Designing a nanobody against cytochrome b5

Our target is cytochrome b5 from Aquirufa: MKTYTRSQLALRNGQDKPEIWVAFQGLIYDMTESKLWKNGKHYEHWAGQDLTPELADAPHSEKVFEKFIPIGILAV

Our starting binder is this nanobody: QVQLQESGGGLVQAGGSLKLSCTASGLTDDIYNMGWFRQIARKKREFVASINLFVDDTNYLDSVKGRFIISRDDAKNTLYLQMNSLKPEDTAVYYCAASGDIFYSLREGKYHYWGQGTQVTVSS

Folding the sequences together gives this model.
């Protein structure tokens, strides 16, 4: 898988670039086609962000990301 | 605007059972997490159990695992908490809570909708 910088991740927020990417535990997920955005739901704080710190105490968050396919690795 | 109403609380002897209900009304199509918190007098609300509707999975406070069962009836928009083998330390006000977030949370601050609470009292 390709490695992306945090700056490259941040551009994929659906506004700067049309893609919507989210990172979790070193992996980047493409959420552009997710119905979470389609119905006008406001998950904009996730778009282009690394959610690892925010979800540190959220059990079973990996199961949520299993609904999506990882597309890359987030650089350290 | 989501509205939550609990019922099913009461007085029960130690070792007994109760089933709590929480009926949701209003705009419920954006709710992905529902759960139960409890408040023992003069303490913070503590997480008890939740169900995540995005991944169809459950999570429990360790001290209630194997005794409490969370479930949902989609047709009735109703969340249940079956409480078995009740202990005096389970005495609390039980609150139903809901969130539009797709992630689990153990933190009460992550839940935006709350019921008024139902009292459960377990006598020794």
């Amino acid at each position: 898988m390709k490695t992306y910088t945090r700056s490259q991740l941040a551009l994929r927020n659906g506004q700067d670039k049309p893609e919507i990417w989210v990172a979790f535990q070193g992996l980047i997920y493409d959420m552009t086609e997710s119905k979470l955005w389609k119905n006008g739901k406001h998950y904009e704080h996730w778009a282009g962000q690394d959610l690892t710190p925010e979800l540190a105490d959220a059990p079973h968050s990996e199961k949520v990301f299993e609904k999506f396919i990882p597309i890359g690795i987030l650089a350290v | 605007q989501v509205q939550l109403q609990e019922s099913g609380g009461g007085l029960v002897q130690a070792g007994g059972s109760l089933k709590l209900s929480c009926t949701a009304s209003g705009l419920t199509d954006d709710i992905y997490n529902m759960g139960w918190f409890r408040q023992i007098a003069r303490k913070k609300r503590e997480f008890v159990a939740s169900i995540n509707l995005f991944v169809d999975d459950t999570n429990y406070l360790d001290s209630v695992k194997g005794r409490f069962i969370i479930s949902r009836d989609d047709a009735k928009n109703t969340l249940y908490l079956q409480m078995n083998s009740l202990k005096p330390e389970d005495t609390a006000v039980y609150y139903c809570a809901a969130s539009g977030d797709i992630f689990y949370s153990l933190r009460e601050g992550k839940y935006h909708y709350w019921g008024q609470g139902t009292q459960v009292t377990v006598s020794s």

Residues are numbered sequentially along each chain, without an antibody numbering scheme. All structures and binding outcomes here are inferred by computation, and none is measured.

Let us look at the site. In the starting model, binder F54 and V55 in CDR2 lie against the target helix carrying V64 and K67. From CDR3, F103 reaches a hydrophobic patch that includes target L55, V64 and F65, while Y32 in CDR1 meets target L36. Around these lie target loops bearing H42, Y43, H45, P59 and H60. Each step makes several replacements in the parent sequence, meaning the best design so far, and is compared with it.

1. We begin with G100->R, I102->V and K110->R, all in CDR3. G100 makes a backbone hydrogen bond to target Y43, I102 rests against target L36 and V64, and K110 forms a salt bridge with target E54. The variant scores far above the start and becomes the parent sequence. The binder shifts on the site: V102 keeps the old partners and adds packing and a backbone hydrogen bond with target H42, R110 lies on target Y43 and pairs with target E44, and R100 only grazes the surface. Binder Y32 also gains target H42, and binder N52 and D57 gain target H60. Closer engagement of these histidines may explain the gain, though no single replacement can take the credit.

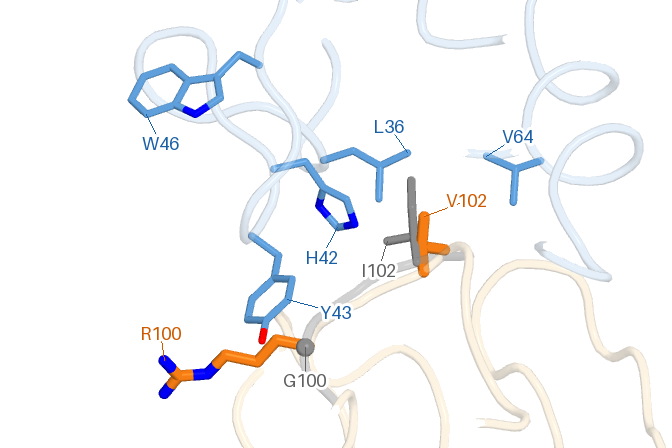
I102->V and G100->R, with old side chains in gray, new ones in orange, and target L36, H42, Y43, W46 and V64 in blue. Only one of the repeated predictions is pictured each time, with dashes for its possible hydrogen bonds; the text goes by what most predictions agree on, which may be fewer bonds.

2. Next come N52->H in CDR2 and H112->V in CDR3. N52 sits against target H60, and H112 lies on target Y43 and hydrogen bonds to it. This scores far below the parent sequence, which we keep. The model cannot place the variant reliably, so there are no new contacts to read. A ring at position 52 might crowd target H60.

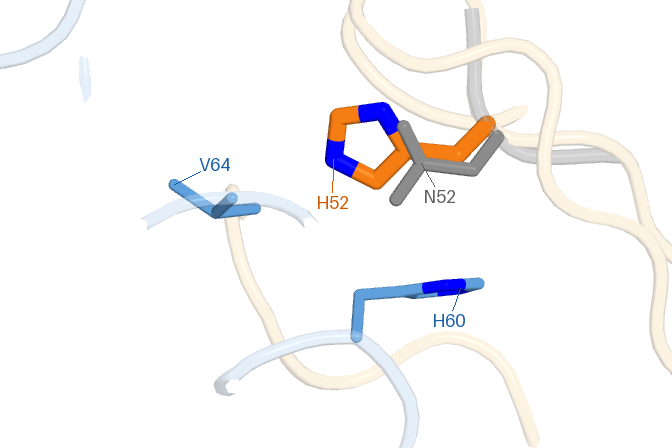
N52->H beside target H60 and V64.

3. Now take D29->M in CDR1, with S50->L and N59->F in CDR2. D29 brushes target K35, S50 brushes target H60, and N59 hydrogen bonds to that same histidine. The result scores far below the parent sequence and is dropped. No dependable binding pose emerges. Perhaps the surroundings of target H60 suit small polar side chains better than bulky hydrophobic ones.

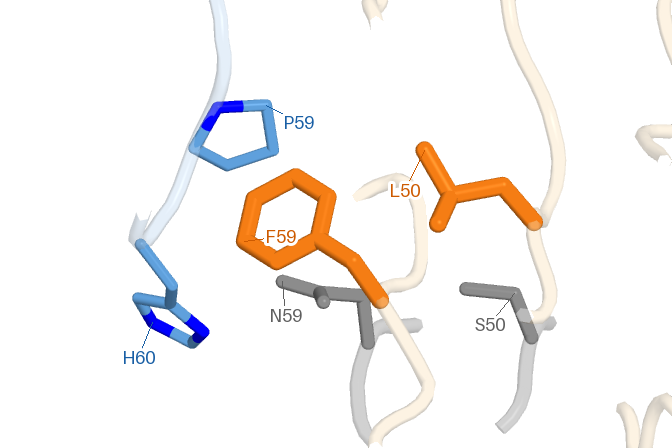
N59->F and S50->L near target P59 and H60.

4. This step changes an aromatic residue in each CDR: Y32->F, F54->V and F103->M. Y32 touches target L36 and H42, and F54 covers target L36, V64, K67 and F68. F103 sits in a pocket formed by target W37, H42, H45, L55, S61, V64 and F65. Together they score far below the parent sequence, and we discard them. The pose is uncertain. All the new side chains are hydrophobic, which suggests that this property alone is not enough, and that size and shape matter too.

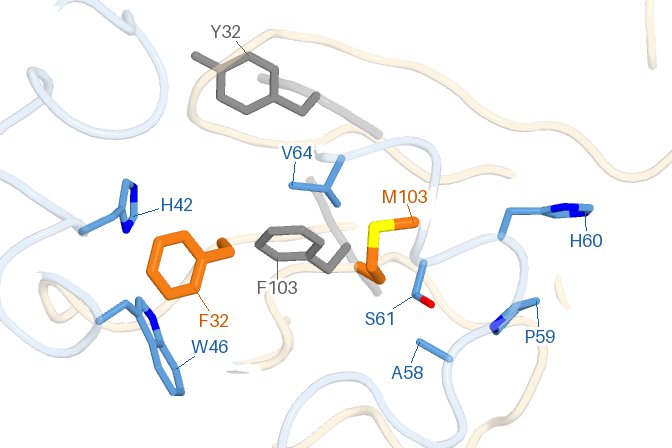
F103->M and Y32->F, with target residues including H42, W46, H60 and V64.

5. We turn to Y32->I, Y104->F and R110->L. Y32 contacts target L36 and H42, and R110 contacts target Y43 and E44. In CDR3, Y104 lies against target H45, D57 and A58, hydrogen bonding to target D57 and the backbone of target E54. The variant scores below the parent sequence and is set aside. I32 now only skims target L36, F104 skims target D57, A58 and P59, and L110 has no lasting partner. Contact thins at every changed position, so any of them could be responsible.

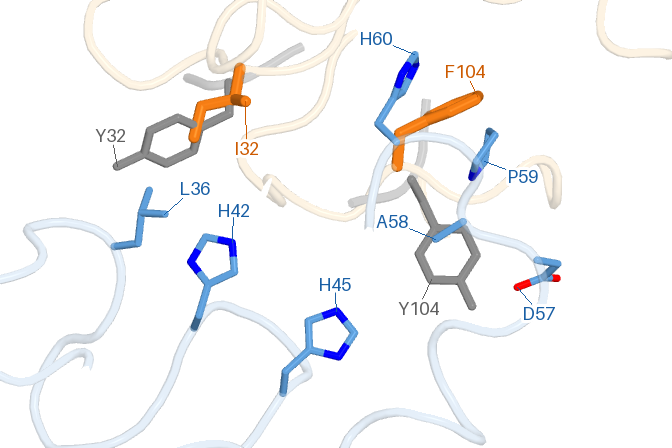
Y104->F and Y32->I, with target residues including L36, H42, H45, D57 and A58.

6. Consider F54->L, D57->Q and F103->I. The phenylalanines occupy the patches around target V64, while binder D57 in CDR2 hydrogen bonds to target H60 and forms a salt bridge with target K63. The parent sequence stays, as this variant scores far below it. The model finds no convincing placement. Branched side chains may fill the space less well than flat rings, and neutral glutamine cannot preserve a salt bridge.

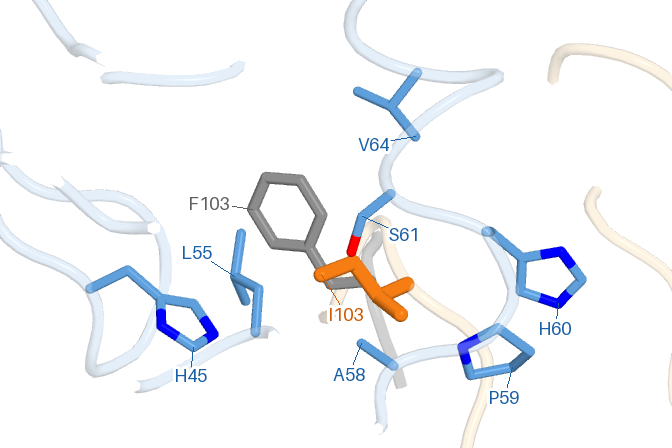
F103->I laid onto the parent's pose, among target residues including H45, L55, S61 and V64.

7. Here Y104->F returns, paired with G109->D in CDR3. Y104 has its hydrogen bonds to target E54 and D57, and G109 lightly touches target Y43. The pair scores above the parent sequence, and both replacements are carried forward. F104 nestles against target H45, L55 and A58, D109 still only grazes target Y43, and binder R107 loses its salt bridge to target D57. Without its hydroxyl, the ring may settle better toward the hydrophobic leucine, although the aspartate could also contribute. Evidently the effect of F104 has to be judged with its companions.

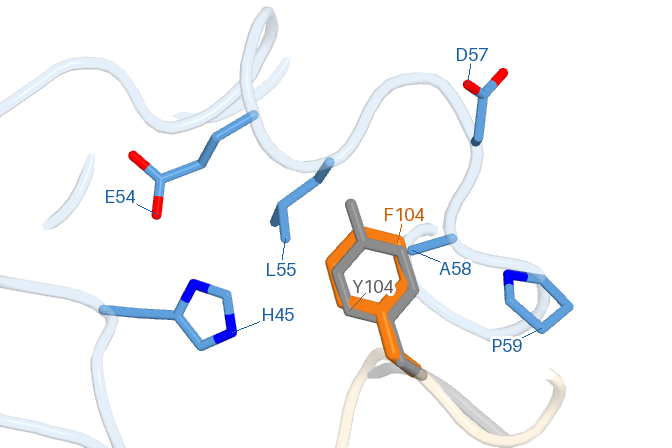
Y104->F among target H45, E54, L55, D57, A58 and P59.

8. The next replacements are L53->G in CDR2, with S99->T and V102->I in CDR3. L53 and S99 have no steady partners, while V102 touches target L36, H42 and V64. This combination scores far below the parent sequence and is not kept. I102 preserves the valine's contacts, and T99 brushes target Y43. Binder V55 trades target K67 for H60, binder Y32 loses target H42, and binder R110 stops packing against target Y43. These modest changes do not readily explain so large a drop.

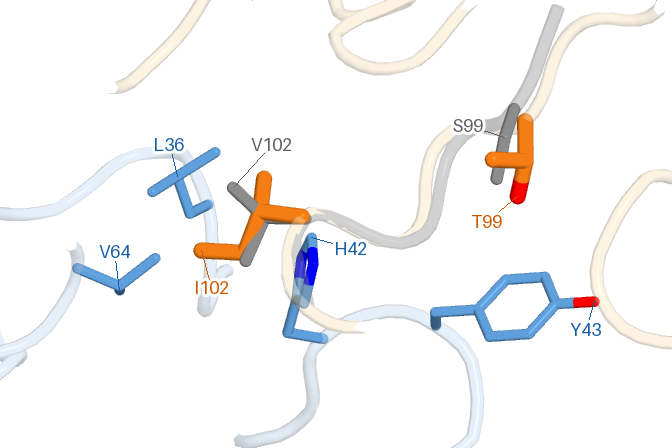
V102->I and S99->T beside target L36, H42, Y43 and V64.

9. We try L53->G and V102->I again, now with T28->I in CDR1. Of the old residues, only V102 steadily touches the target, at L36, H42 and V64. This version scores above the parent sequence and takes its place. I28 and G53 make no steady contact, and I102 keeps the valine's partners. Binder S99 gains target Y43 and binder F104 gains target P59 and H60, while binder Y32, V55 and D57 lose some packing. The contrast with step 8 suggests that T99 is harmful, that I28 helps indirectly, or both.

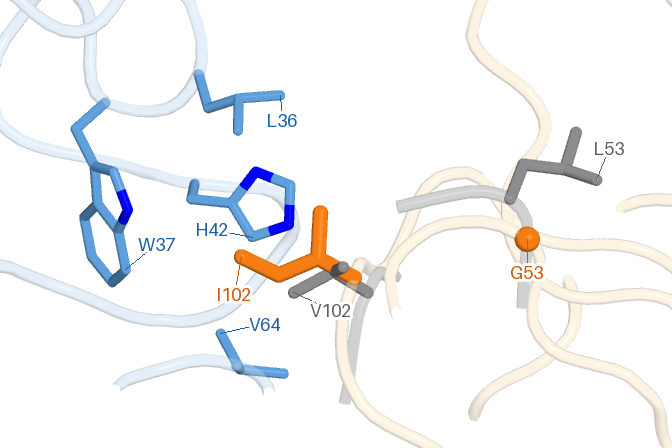
V102->I and L53->G, with target L36, W37, H42 and V64.

10. Within CDR3, we now make S99->W, D101->L and I102->Q. S99 and D101 lie against target Y43, D101 hydrogen bonds to target H45, and I102 touches target L36, H42 and V64. The design scores far below the parent sequence, so we leave it. It has no trustworthy pose. Tryptophan may be too bulky, leucine cannot hydrogen bond through its side chain, and glutamine brings a polar amide to a largely hydrophobic spot.

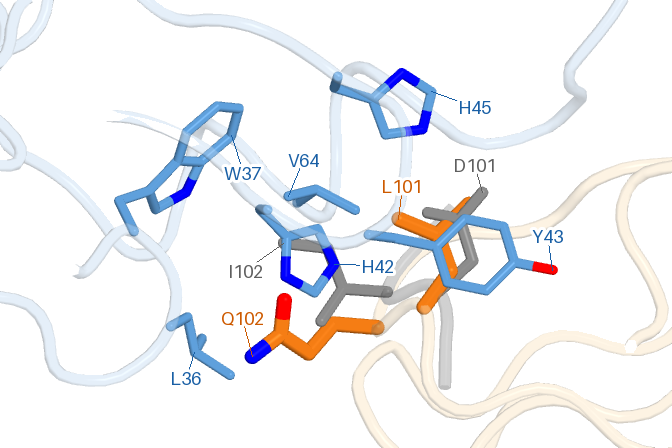
I102->Q and D101->L laid onto the parent's pose, with target L36, W37, H42, Y43, H45 and V64.

11. This step pairs D57->N with F103->T. Binder D57 touches target H60 and forms a salt bridge with target K63, and F103 contacts target H45, L55, S61, V64 and F65. Scoring far below the parent sequence, the pair is rejected. The binding geometry is unresolved. Small, polar threonine probably leaves the pocket underfilled, and the lost charge may add to the cost.

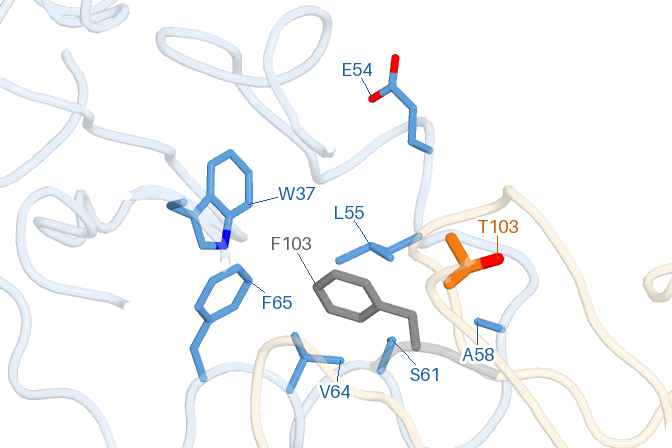
F103->T among target residues including W37, L55, S61, V64 and F65.

12. Next, G53->L restores the starting leucine, alongside L106->P and R107->P in CDR3. L106 grazes target D57, and the others have no steady contact. The variant scores far below the parent sequence and goes no further. P106 rests on target P59, while L53 and P107 find no partner. Binder Y32, N52 and V55 regain some packing, but binder F54 loses target L36 and its backbone hydrogen bond to target K67, and binder S99 loses target Y43. Consecutive prolines may strain CDR3, though these mixed contact changes leave the cause open.

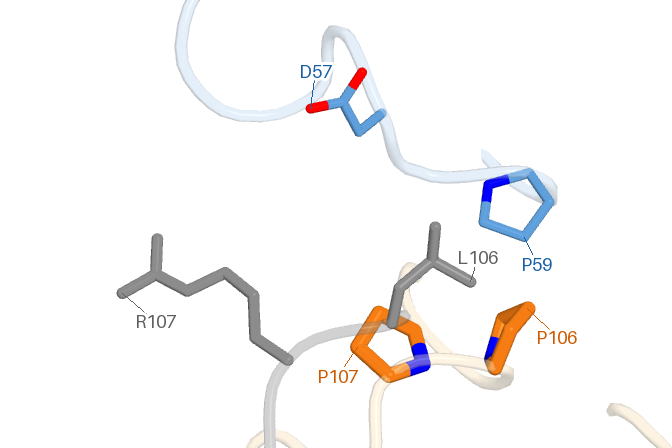
L106->P and R107->P near target D57 and P59.

13. Now we have I102->V, R110->E and H112->G. I102 touches target L36, H42 and V64. R110 has a backbone hydrogen bond to target Y43 and a salt bridge with target E44, and H112 hydrogen bonds to both. The result scores above the parent sequence, and we carry all the replacements forward. V102 keeps the isoleucine's contacts, whereas E110 and G112 let go of the target. Binder Y32, N52 and V55 regain target H42, H60 and K67 respectively, while binder N59 and S99 lose packing and binder F54 loses its backbone hydrogen bond. The contacts do not clearly explain the gain, but the bonds from positions 110 and 112 appear dispensable here.

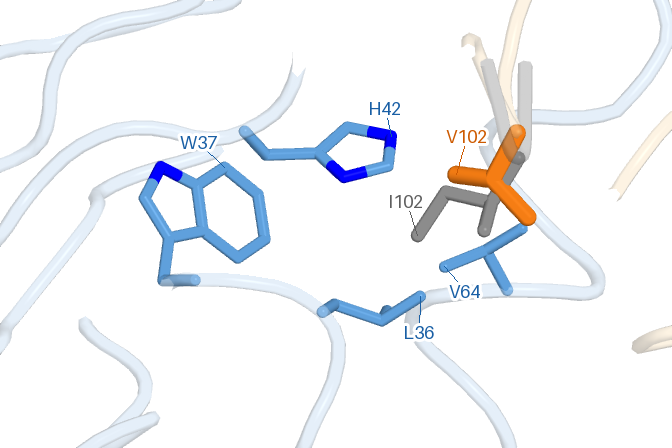
I102->V beside target L36, W37, H42 and V64.

14. We move to Y32->T, V55->T and D101->P. Y32 meets target L36 and H42, V55 lies among target H60, K63, V64 and K67, and D101 touches target Y43 and hydrogen bonds to target H45. These score far below the parent sequence, which stands. No reliable complex is predicted. Threonine lacks the reach of tyrosine and is more polar than valine, and proline may distort CDR3 close to the pocket.

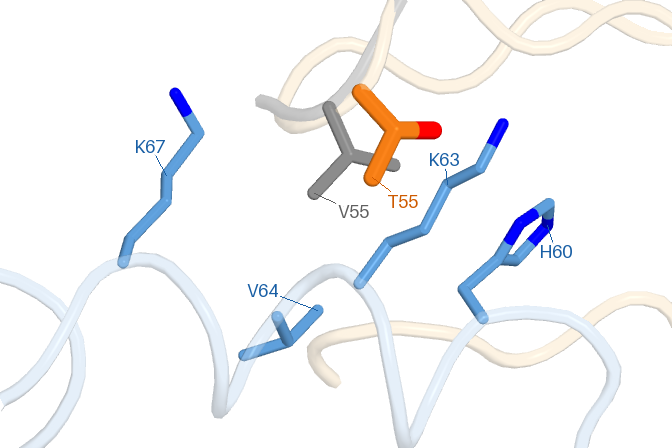
V55->T laid onto the parent's pose, with target H60, K63, V64 and K67.

15. Take D30->K in CDR1, with F54->M and F103->T. D30 brushes target K38, F54 covers target L36, V64, K67 and F68, and F103 fills its pocket. The variant scores far below the parent sequence and is discarded. Its placement is unclear. Losing both rings is a plausible cause, and the new lysine might also repel target K38.

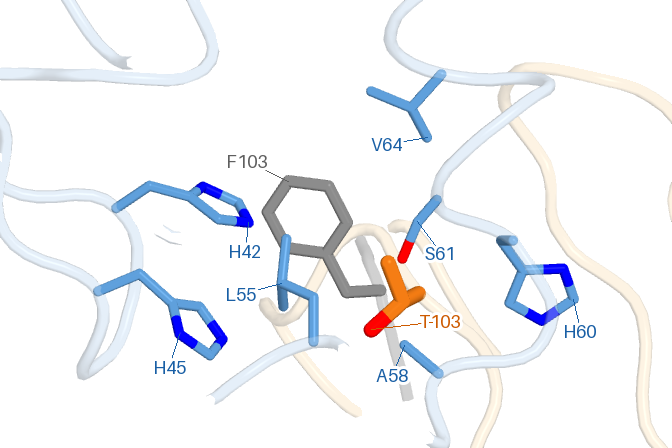
F103->T laid onto the parent's pose, among target residues including H42, H45, L55 and V64.

16. Here the replacements are F54->V, D101->T and F103->P. Both phenylalanines touch target V64 and its neighbors, and D101 engages target Y43 and H45. We keep the parent sequence, since the new design scores far below it. The model settles on no firm pose. Valine and proline offer much less surface than phenylalanine, and proline may also bend the loop.

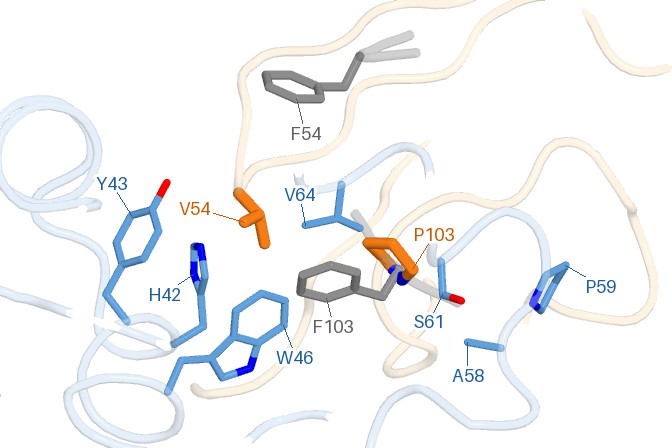
F103->P and F54->V, with target residues including H42, Y43, W46 and V64.

17. We come to F54->W, F103->V and S105->D. F54 lies across target L36, V64, K67 and F68, F103 sits in its pocket, and S105 in CDR3 hydrogen bonds to target H60. This scores far below the parent sequence, which remains unchanged. There is no dependable pose to inspect. The loss of F103 would fit the earlier results, so we cannot tell whether tryptophan at 54 or aspartate at 105 would be tolerated alone.

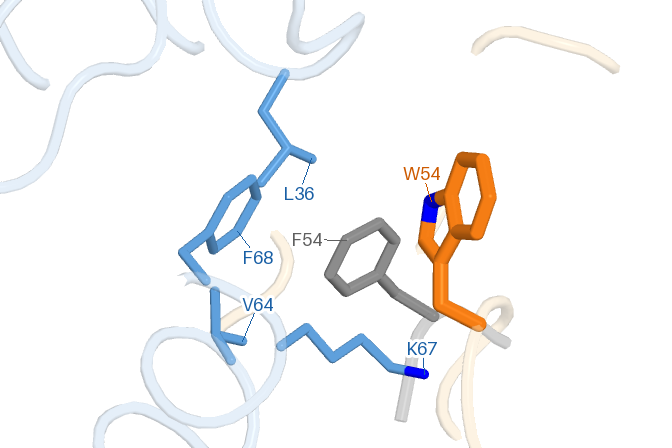
F54->W laid onto the parent's pose, beside target L36, V64, K67 and F68.

The best design overall is the one from step 13: QVQLQESGGGLVQAGGSLKLSCTASGLIDDIYNMGWFRQIARKKREFVASINGFVDDTNYLDSVKGRFIISRDDAKNTLYLQMNSLKPEDTAVYYCAASRDVFFSLREDEYGYWGQGTQVTVSS

It differs from the start by T28->I, L53->G, G100->R, I102->V, Y104->F, G109->D, K110->E and H112->G. It scores far above the starting nanobody, and its interface is predicted with confidence.

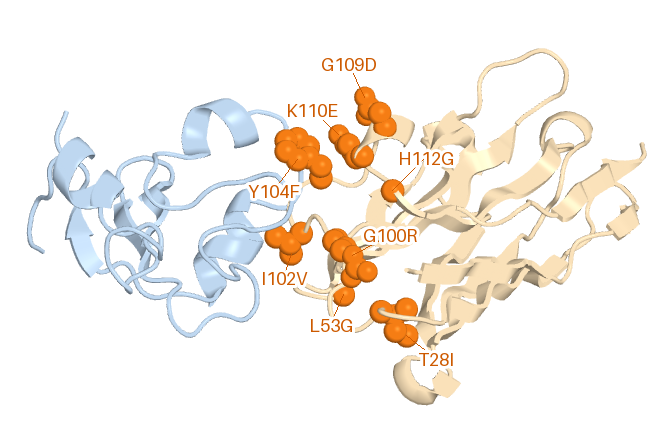
The whole final complex, with the target in pale blue, the binder in pale orange, and side chains that differ from the start as orange spheres.

So what does this target want from a binder? The predictions favor a hydrophobic center supplied by CDR3. Binder F103 fills the pocket lined by target W37, H42, H45, L55, V64 and F65, and binder F104 sits alongside it on target H45, L55 and A58. At position 102, either valine or isoleucine can cover target L36 and V64 while keeping a backbone hydrogen bond to target H42. From CDR2, F54 and V55 extend this surface along the target helix, and from CDR1, Y32 covers target L36 and H42.

Around that center, the predictions favor compact polar side chains: binder N52, D57 and S105 at target H60, the same aspartate paired with target K63, and binder D101 at target H45. Salt bridges from binder positions 107 and 110 appear optional.

The combinations to avoid, by these predictions, replace F103 with a nonaromatic residue, put bulky groups near target H60, change binder Y32, S99 or D101, or introduce proline into CDR3. Keeping F54 and binder D57 is prudent, though they only ever change together with F103. Every step alters several residues at once, so these preferences are firmer for the combinations than for any one position.